# Reading a minibinder's interface with HndA, change by change

The target is HndA, a subunit of an NADP-reducing hydrogenase from Planctomycetota. The site spans helices, strands and loops, mixing aromatic and aliphatic side chains with charged ones.

Target sequence: MAERILTDKMIEEIRAFIPRYPSKQAVTVPALHIVNEHLRCVPRQAVVEIAQILELHPSQVQDTLTFYGYFKQDAPGGKCRVWVCRSIACALRGADELLEHLEHKLHVKAGETTPDGRISLEYAECLGACEHAPCILANDDLHQSVSPEQAEQLVASVK

Starting minibinder, 87 residues: GRRREKRILRYDFPYLIDRLESREGPFSRNEREMYRESLDRASQLGGRREASRIMRLLERLLTGEEDPESIRRIKEEIEELLRRILR

Predicted complex (target, then binder):
Amino acid sequence: MAERILTDKMIEEIRAFIPRYPSKQAVTVPALHIVNEHLRCVPRQAVVEIAQILELHPSQVQDTLTFYGYFKQDAPGGKCRVWVCRSIACALRGADELLEHLEHKLHVKAGETTPDGRISLEYAECLGACEHAPCILANDDLHQSVSPEQAEQLVASVK
Amino acid sequence: GRRREKRILRYDFPYLIDRLESREGPFSRNEREMYRESLDRASQLGGRREASRIMRLLERLLTGEEDPESIRRIKEEIEELLRRILR
Repeated sequence: MAERILTDKMIEEIRAFIPRYPSKQAVTVPALHIVNEHLRCVPRQAVVEIAQILELHPSQVQDTLTFYGYFKQDAPGGKCRVWVCRSIACALRGADELLEHLEHKLHVKAGETTPDGRISLEYAECLGACEHAPCILANDDLHQSVSPEQAEQLVASVK
Repeated sequence: GRRREKRILRYDFPYLIDRLESREGPFSRNEREMYRESLDRASQLGGRREASRIMRLLERLLTGEEDPESIRRIKEEIEELLRRILR
């Protein structure tokens, strides 16, 4: 049985970047994104396989992965990544209380994923919508002026 | 450390430019969050002023409301600021 984790499609997508970039090392971030889009994390075996494709040492790929807090490695991130803004403007409008409220309701801390795999709770320094604080980013959907009740409804609706 | 973080940012530069040159639509908010993380880490290495300026310029591009000449100037300024961080 092959222990390979990258599918032929993923490998094809990664290789397609190679001729467009000035070096194979520059393809590392696109490769991490490709794997993360399919698996919602970048497992250690994927790091090894990316390194083989790009002719890099696994530590070079791991260093890039570790640099970005966006990527998870040990287990898939939640189907919905929920980012609570912690900017100064959002903090003045109750963002810390909102984050604490969600931590209580979901029984996780920021940076963690619910045991059922639905929600990863995160915090961000600024989501770019300070005029409408507090803000939550749910995957690619920005929610503004969010009450605790609205945040509960949002996380409850994720399948 | 600092030297290693700059090497990582240096190799990410082509991807950042690739995304800035895409004209099919604004960056996704997840892509913006990844850029924010890269720039926040660069700011810890002494590039904070440059990183904050880049973030504000990216926000203008994300609206999609800039005319083509302004977009060109914004991209050129972002590129110069990245070079200064990566020095």

All structures and binding outcomes here are computed rather than measured. Each mutant is made from, and compared with, the best design so far, called the baseline. The starting design has no reliable predicted position on HndA.

## 1. D12→F

The predicted binding outlook for D12→F is positive. The binder now settles on the site, with F12 in its first helix against target Y68. Replacing a charge with a ring plausibly gives that tyrosine a better packing partner. This becomes the baseline.

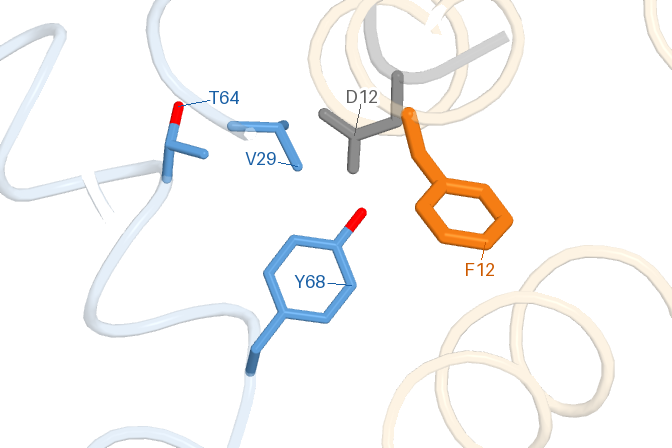
D12→F, with the old side chain gray, the new one orange, and target V29, T64 and Y68 blue. Each close-up shows one of several predicted models, with close polar atoms joined by dashes; the description keeps to bonds found in a majority of the models.

## 2. E37→L

Mutant E37→L shows a loss in predicted affinity. Binder E37, in helix 2, rests against target Y68 and hydrogen-bonds to the G69 backbone. Leucine cannot make that bond and only grazes Y68, while binder N30 loses contacts too. The baseline stays.

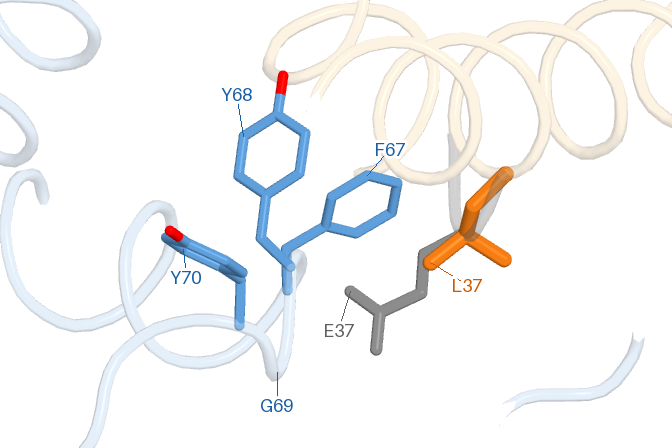
E37→L beside target F67, Y68, G69 and Y70.

## 3. S28→T + E59→M

Per the model, S28→T + E59→M probably impairs recognition of the target. Binder S28, in a loop, only brushes target D140, and E59, in helix 3, skims target L127 and G128. Such light contacts don't explain why the mutant can no longer be placed reliably. Both changes are dropped.

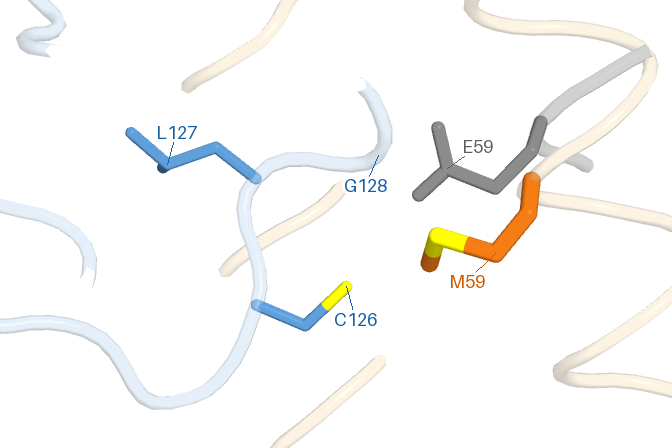
E59→M near target C126, L127 and G128.

## 4. P14→Y + N30→R

For P14→Y + N30→R, the computed binding verdict is favorable. Binder Y14 covers target Y21 and P22, as proline does. R30 trades asparagine's hydrogen bond to target W83 for packing against Y70 and W83 and a salt bridge with D140. Arginine's long stem and charged tip seem suited to aromatics beside an acid, though either change could be responsible. Both carry forward.

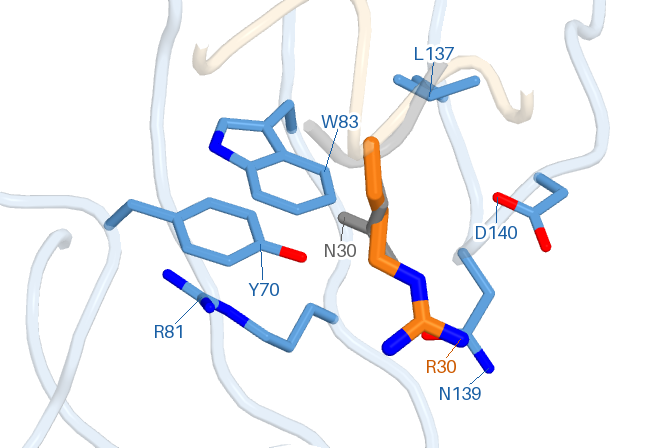
N30→R among target Y70, W83, N139 and D140.

## 5. Y11→L + R32→Y

The modelled binding outlook for Y11→L + R32→Y is strongly positive. Binder L11 gives up a hydrogen bond to target Q25 and sits against A26 and T28. Binder Y32 replaces a bond to the target's L127 backbone with packing along C126, L127 and G128. Elsewhere, binder R7 pairs with target D63 and binder Y15 bonds to target H33. Better nonpolar fit may outweigh the lost bonds. The pair joins the baseline.

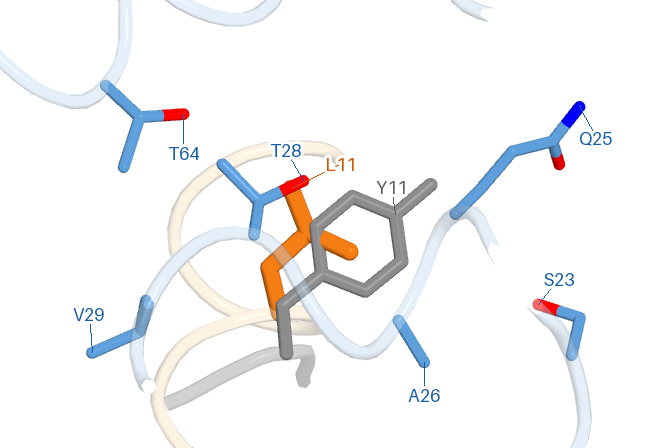
Y11→L near target Q25, A26 and T28.

## 6. Y15→L + R36→Y

Mutant Y15→L + R36→Y shows a large loss in predicted affinity. Binder Y15 lies across target V29, P30 and H33, hydrogen-bonding to the histidine, whereas leucine hardly reaches them. Binder Y36 keeps contact with target E125 and adds C126. The missing ring at position 15 is a plausible cause, but is not isolated. Neither change is kept.

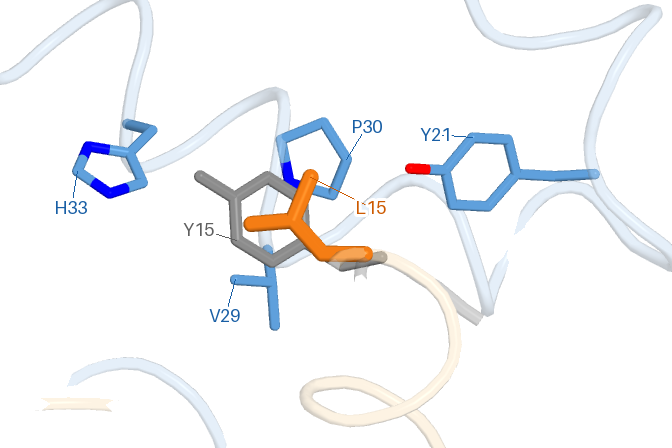
Y15→L facing target Y21, V29, P30 and H33.

## 7. L11→M + Y14→I

The model suggests that L11→M + Y14→I severely impairs recognition. The binder shifts: its residue 11 leaves target A26 and T28 for H33, Y70, W83 and L137, and its residue 14 leaves target Y21, P22 and A26 for L127. The baseline pair may help hold helix 1 in register, and it stays.

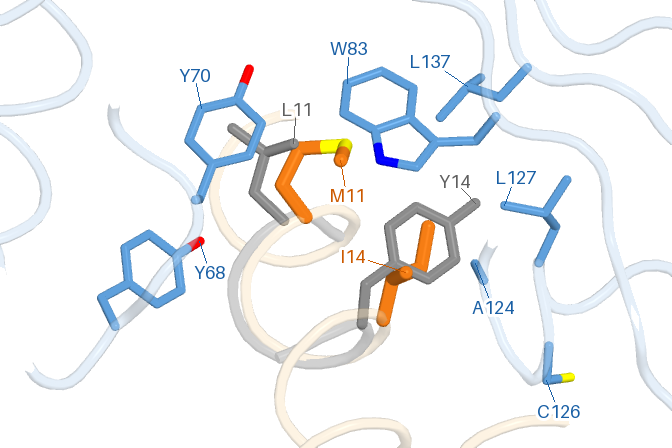
L11→M + Y14→I near target Y70, W83, L127 and L137, with the old binder overlaid on the new pose.

## 8. I8→N

Looking at I8→N, the predicted binding verdict is strongly unfavorable. Binder I8 nestles against target D63, T64, F67 and Y68. Asparagine adds hydrogen bonds to D63 and T64 but loses Y68. New polar bonds apparently cannot repay the loss of a hydrophobic side chain beside two rings. Isoleucine stays.

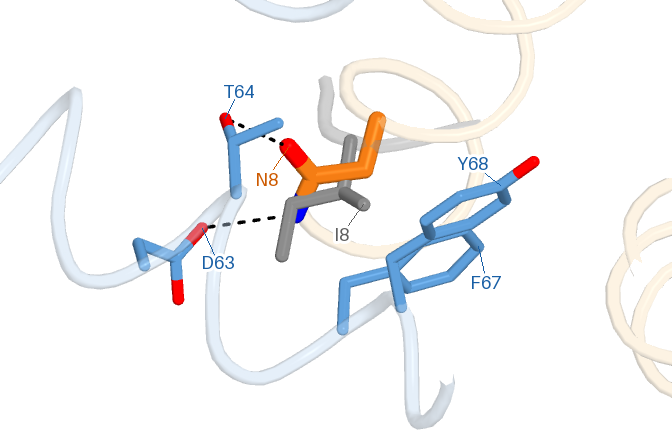
I8→N beside target D63, T64, F67 and Y68.

## 9. R41→K

The computed binding outlook for R41→K is neutral. Both side chains lean on target F67, suggesting that either long, positive residue can serve, despite some contact losses elsewhere. The baseline keeps arginine.

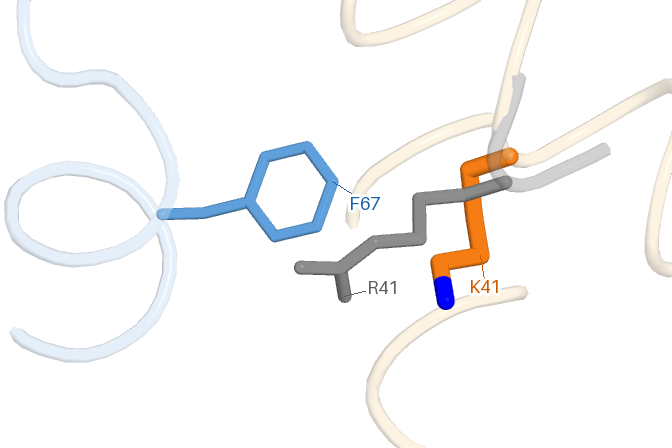
R41→K next to target F67.

## 10. E33→P + S38→E

Mutant E33→P + S38→E shows a gain in predicted affinity. Binder residue 33 leaves target E125 for W83 and L137, a hydrophobic surface that plausibly suits proline's compact ring. Binder E38 lies against target Y68 in place of serine's hydrogen bond, and Y68 now bonds to the binder backbone at I8 and F12. Although salt bridges to target D63 disappear, this becomes the baseline.

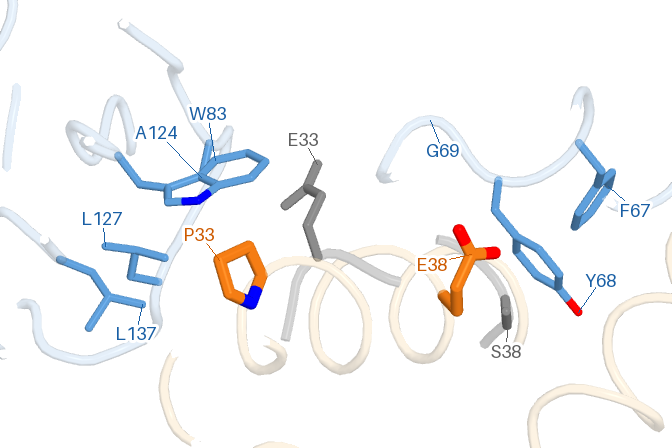
E33→P + S38→E with target Y68, W83 and L137.

## 11. I8→V + D18→Y

Per the model, I8→V + D18→Y probably weakens recognition sharply. Valine keeps isoleucine's contacts with target F67 and Y68, with one carbon fewer. Binder Y18 rests on target F17, R20 and Y21 but forfeits aspartate's salt bridge to R20 and hydrogen bond to Y21. Either thinner packing or lost polar pairing could be the cost. The baseline stands.

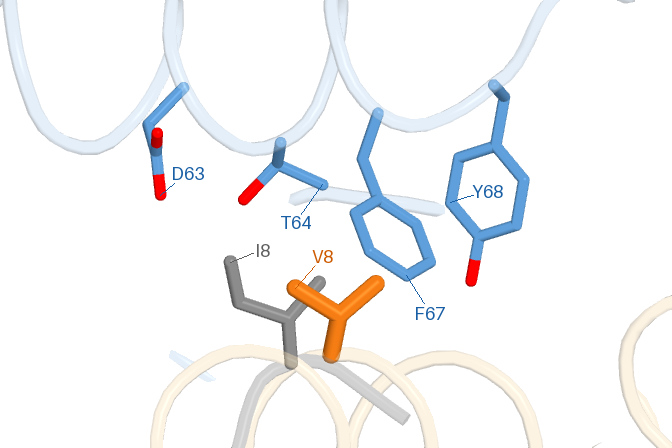
I8→V beside target D63, T64, F67 and Y68.

## 12. L11→F + E59→R

For L11→F + E59→R, the modelled binding verdict is neutral. Phenylalanine meets target Q25 and A26, as leucine does in this baseline. Binder R59 stays on target G128 and adds a salt bridge to E131, yet the pair brings no net benefit. Neither carries forward.

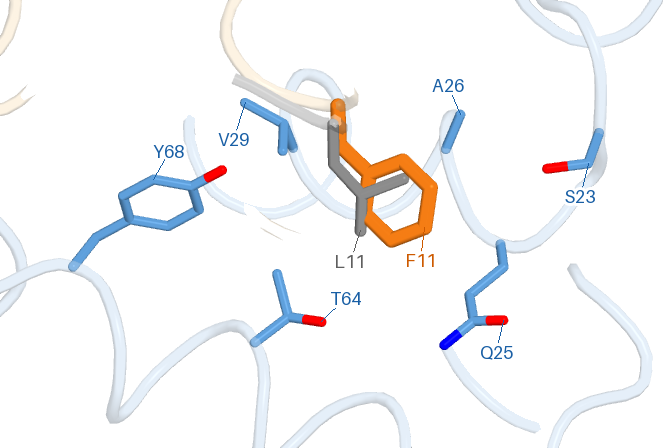
L11→F near target Q25, A26 and V29.

## 13. E5→R + P33→V

The predicted binding outlook for E5→R + P33→V is strongly negative. Binder residue 5 still touches target F67, while valine keeps target W83 but swaps L137 for A124. Binder I8 and F12 lose their backbone bonds to target Y68, which may matter more than a regained salt bridge to D63. The baseline is unchanged.

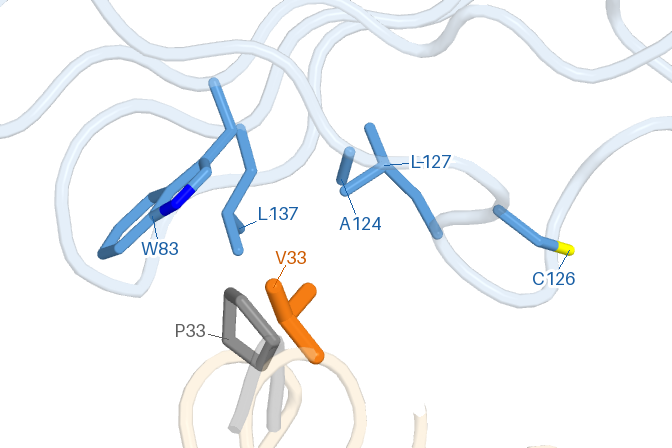
P33→V among target W83, A124 and L137.

## 14. Y32→E + L62→M

Mutant Y32→E + L62→M shows a large loss in computed affinity. In the baseline, binder Y32 lies on target L127 and bonds to its backbone, while binder L62 meets target L142. Neither replacement holds a lasting contact, and the binder docks differently, perhaps because two hydrophobic footholds are gone. Both changes are dropped.

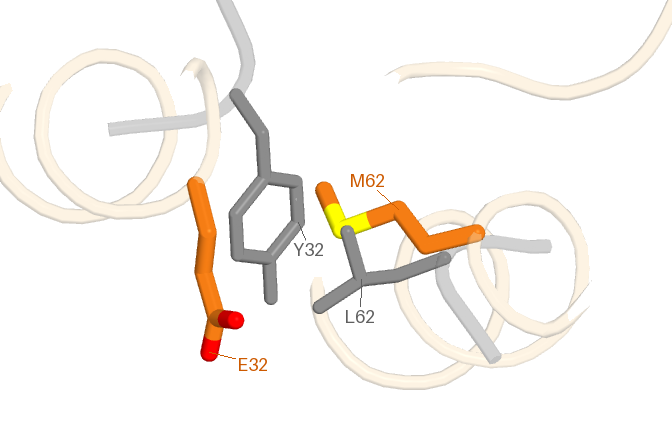
Y32→E + L62→M, with the old binder overlaid on the new pose and no target residue close enough to draw.

## 15. Y14→F + R29→Q

According to the model, Y14→F + R29→Q probably impairs recognition badly. Binder F14 still covers target Y21 and P22, and binder Q29 keeps its contacts with target D140 while adding a bond to the L142 backbone. Elsewhere, binder L9 loses target F67, and binder Y32 loses its bond to target L127. The local contacts don't explain so large a drop. The baseline holds.

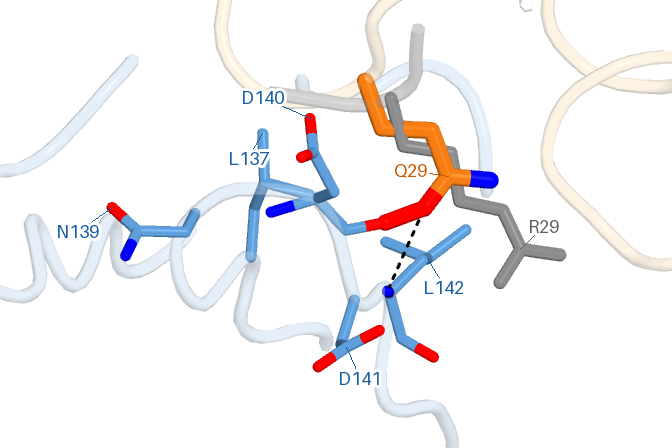
R29→Q near target N139, D140 and L142.

## 16. E5→N

Looking at E5→N, the predicted binding verdict is unfavorable. Both residues touch target F67, so the contacts offer no explanation. Asparagine's weaker tendency to form helices is one possibility. Glutamate stays.

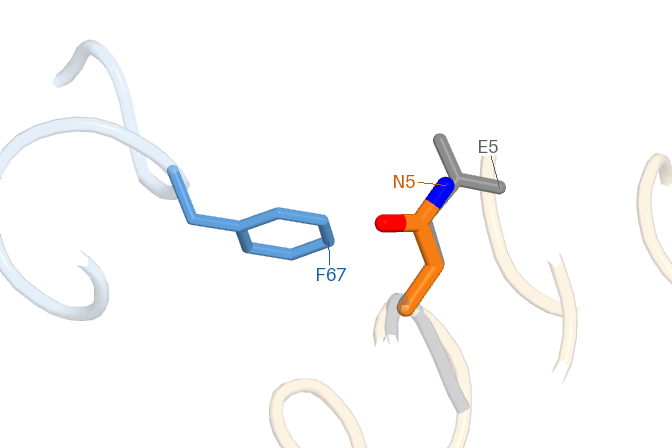
E5→N next to target F67.

## The resulting design

Mutant 10 is the overall best, with far better predicted binding than the start. It carries Y11→L + D12→F + P14→Y + N30→R + R32→Y + E33→P + S38→E.

Final sequence: GRRREKRILRLFFYYLIDRLESREGPFSRREYPMYREELDRASQLGGRREASRIMRLLERLLTGEEDPESIRRIKEEIEELLRRILR

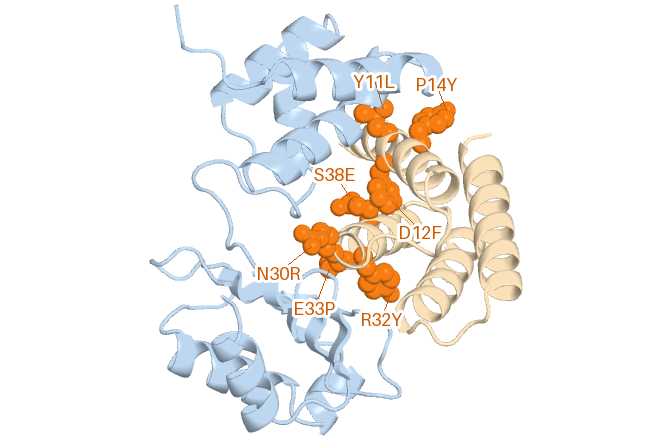
The final complex, with the target pale blue, the binder pale orange, and side chains that differ from the start as orange spheres.

## What HndA wants from a binder

The predictions favor hydrophobic cover for target F67 and Y68. Binder I8 and F12 have the clearest support, since both positions are tested by single changes. Further along helix 1, the favored design places Y14 on target Y21 and P22, Y15 on target V29, P30 and H33, and an acid, D18, opposite target R20.

In helix 2, the predictions favor R29 and R30 at target D140, aromatic Y32 at target L127, and compact P33 against target W83 and L137. Helix 3 adds L62 against target L142. Evidence for these positions, and for 14, 15 and 18, comes from paired changes, so individual credit is uncertain. Binder position 41 accepts lysine, and 11 and 59 tolerate phenylalanine and arginine together.

The predictions discourage asparagine at binder positions 5 and 8, aspartate at 12 and leucine at 37. Less directly, they warn against giving up the tyrosines at 14, 15 and 32. Extra hydrogen bonds or salt bridges do not guarantee better predicted binding, especially when packing against target Y68 is lost.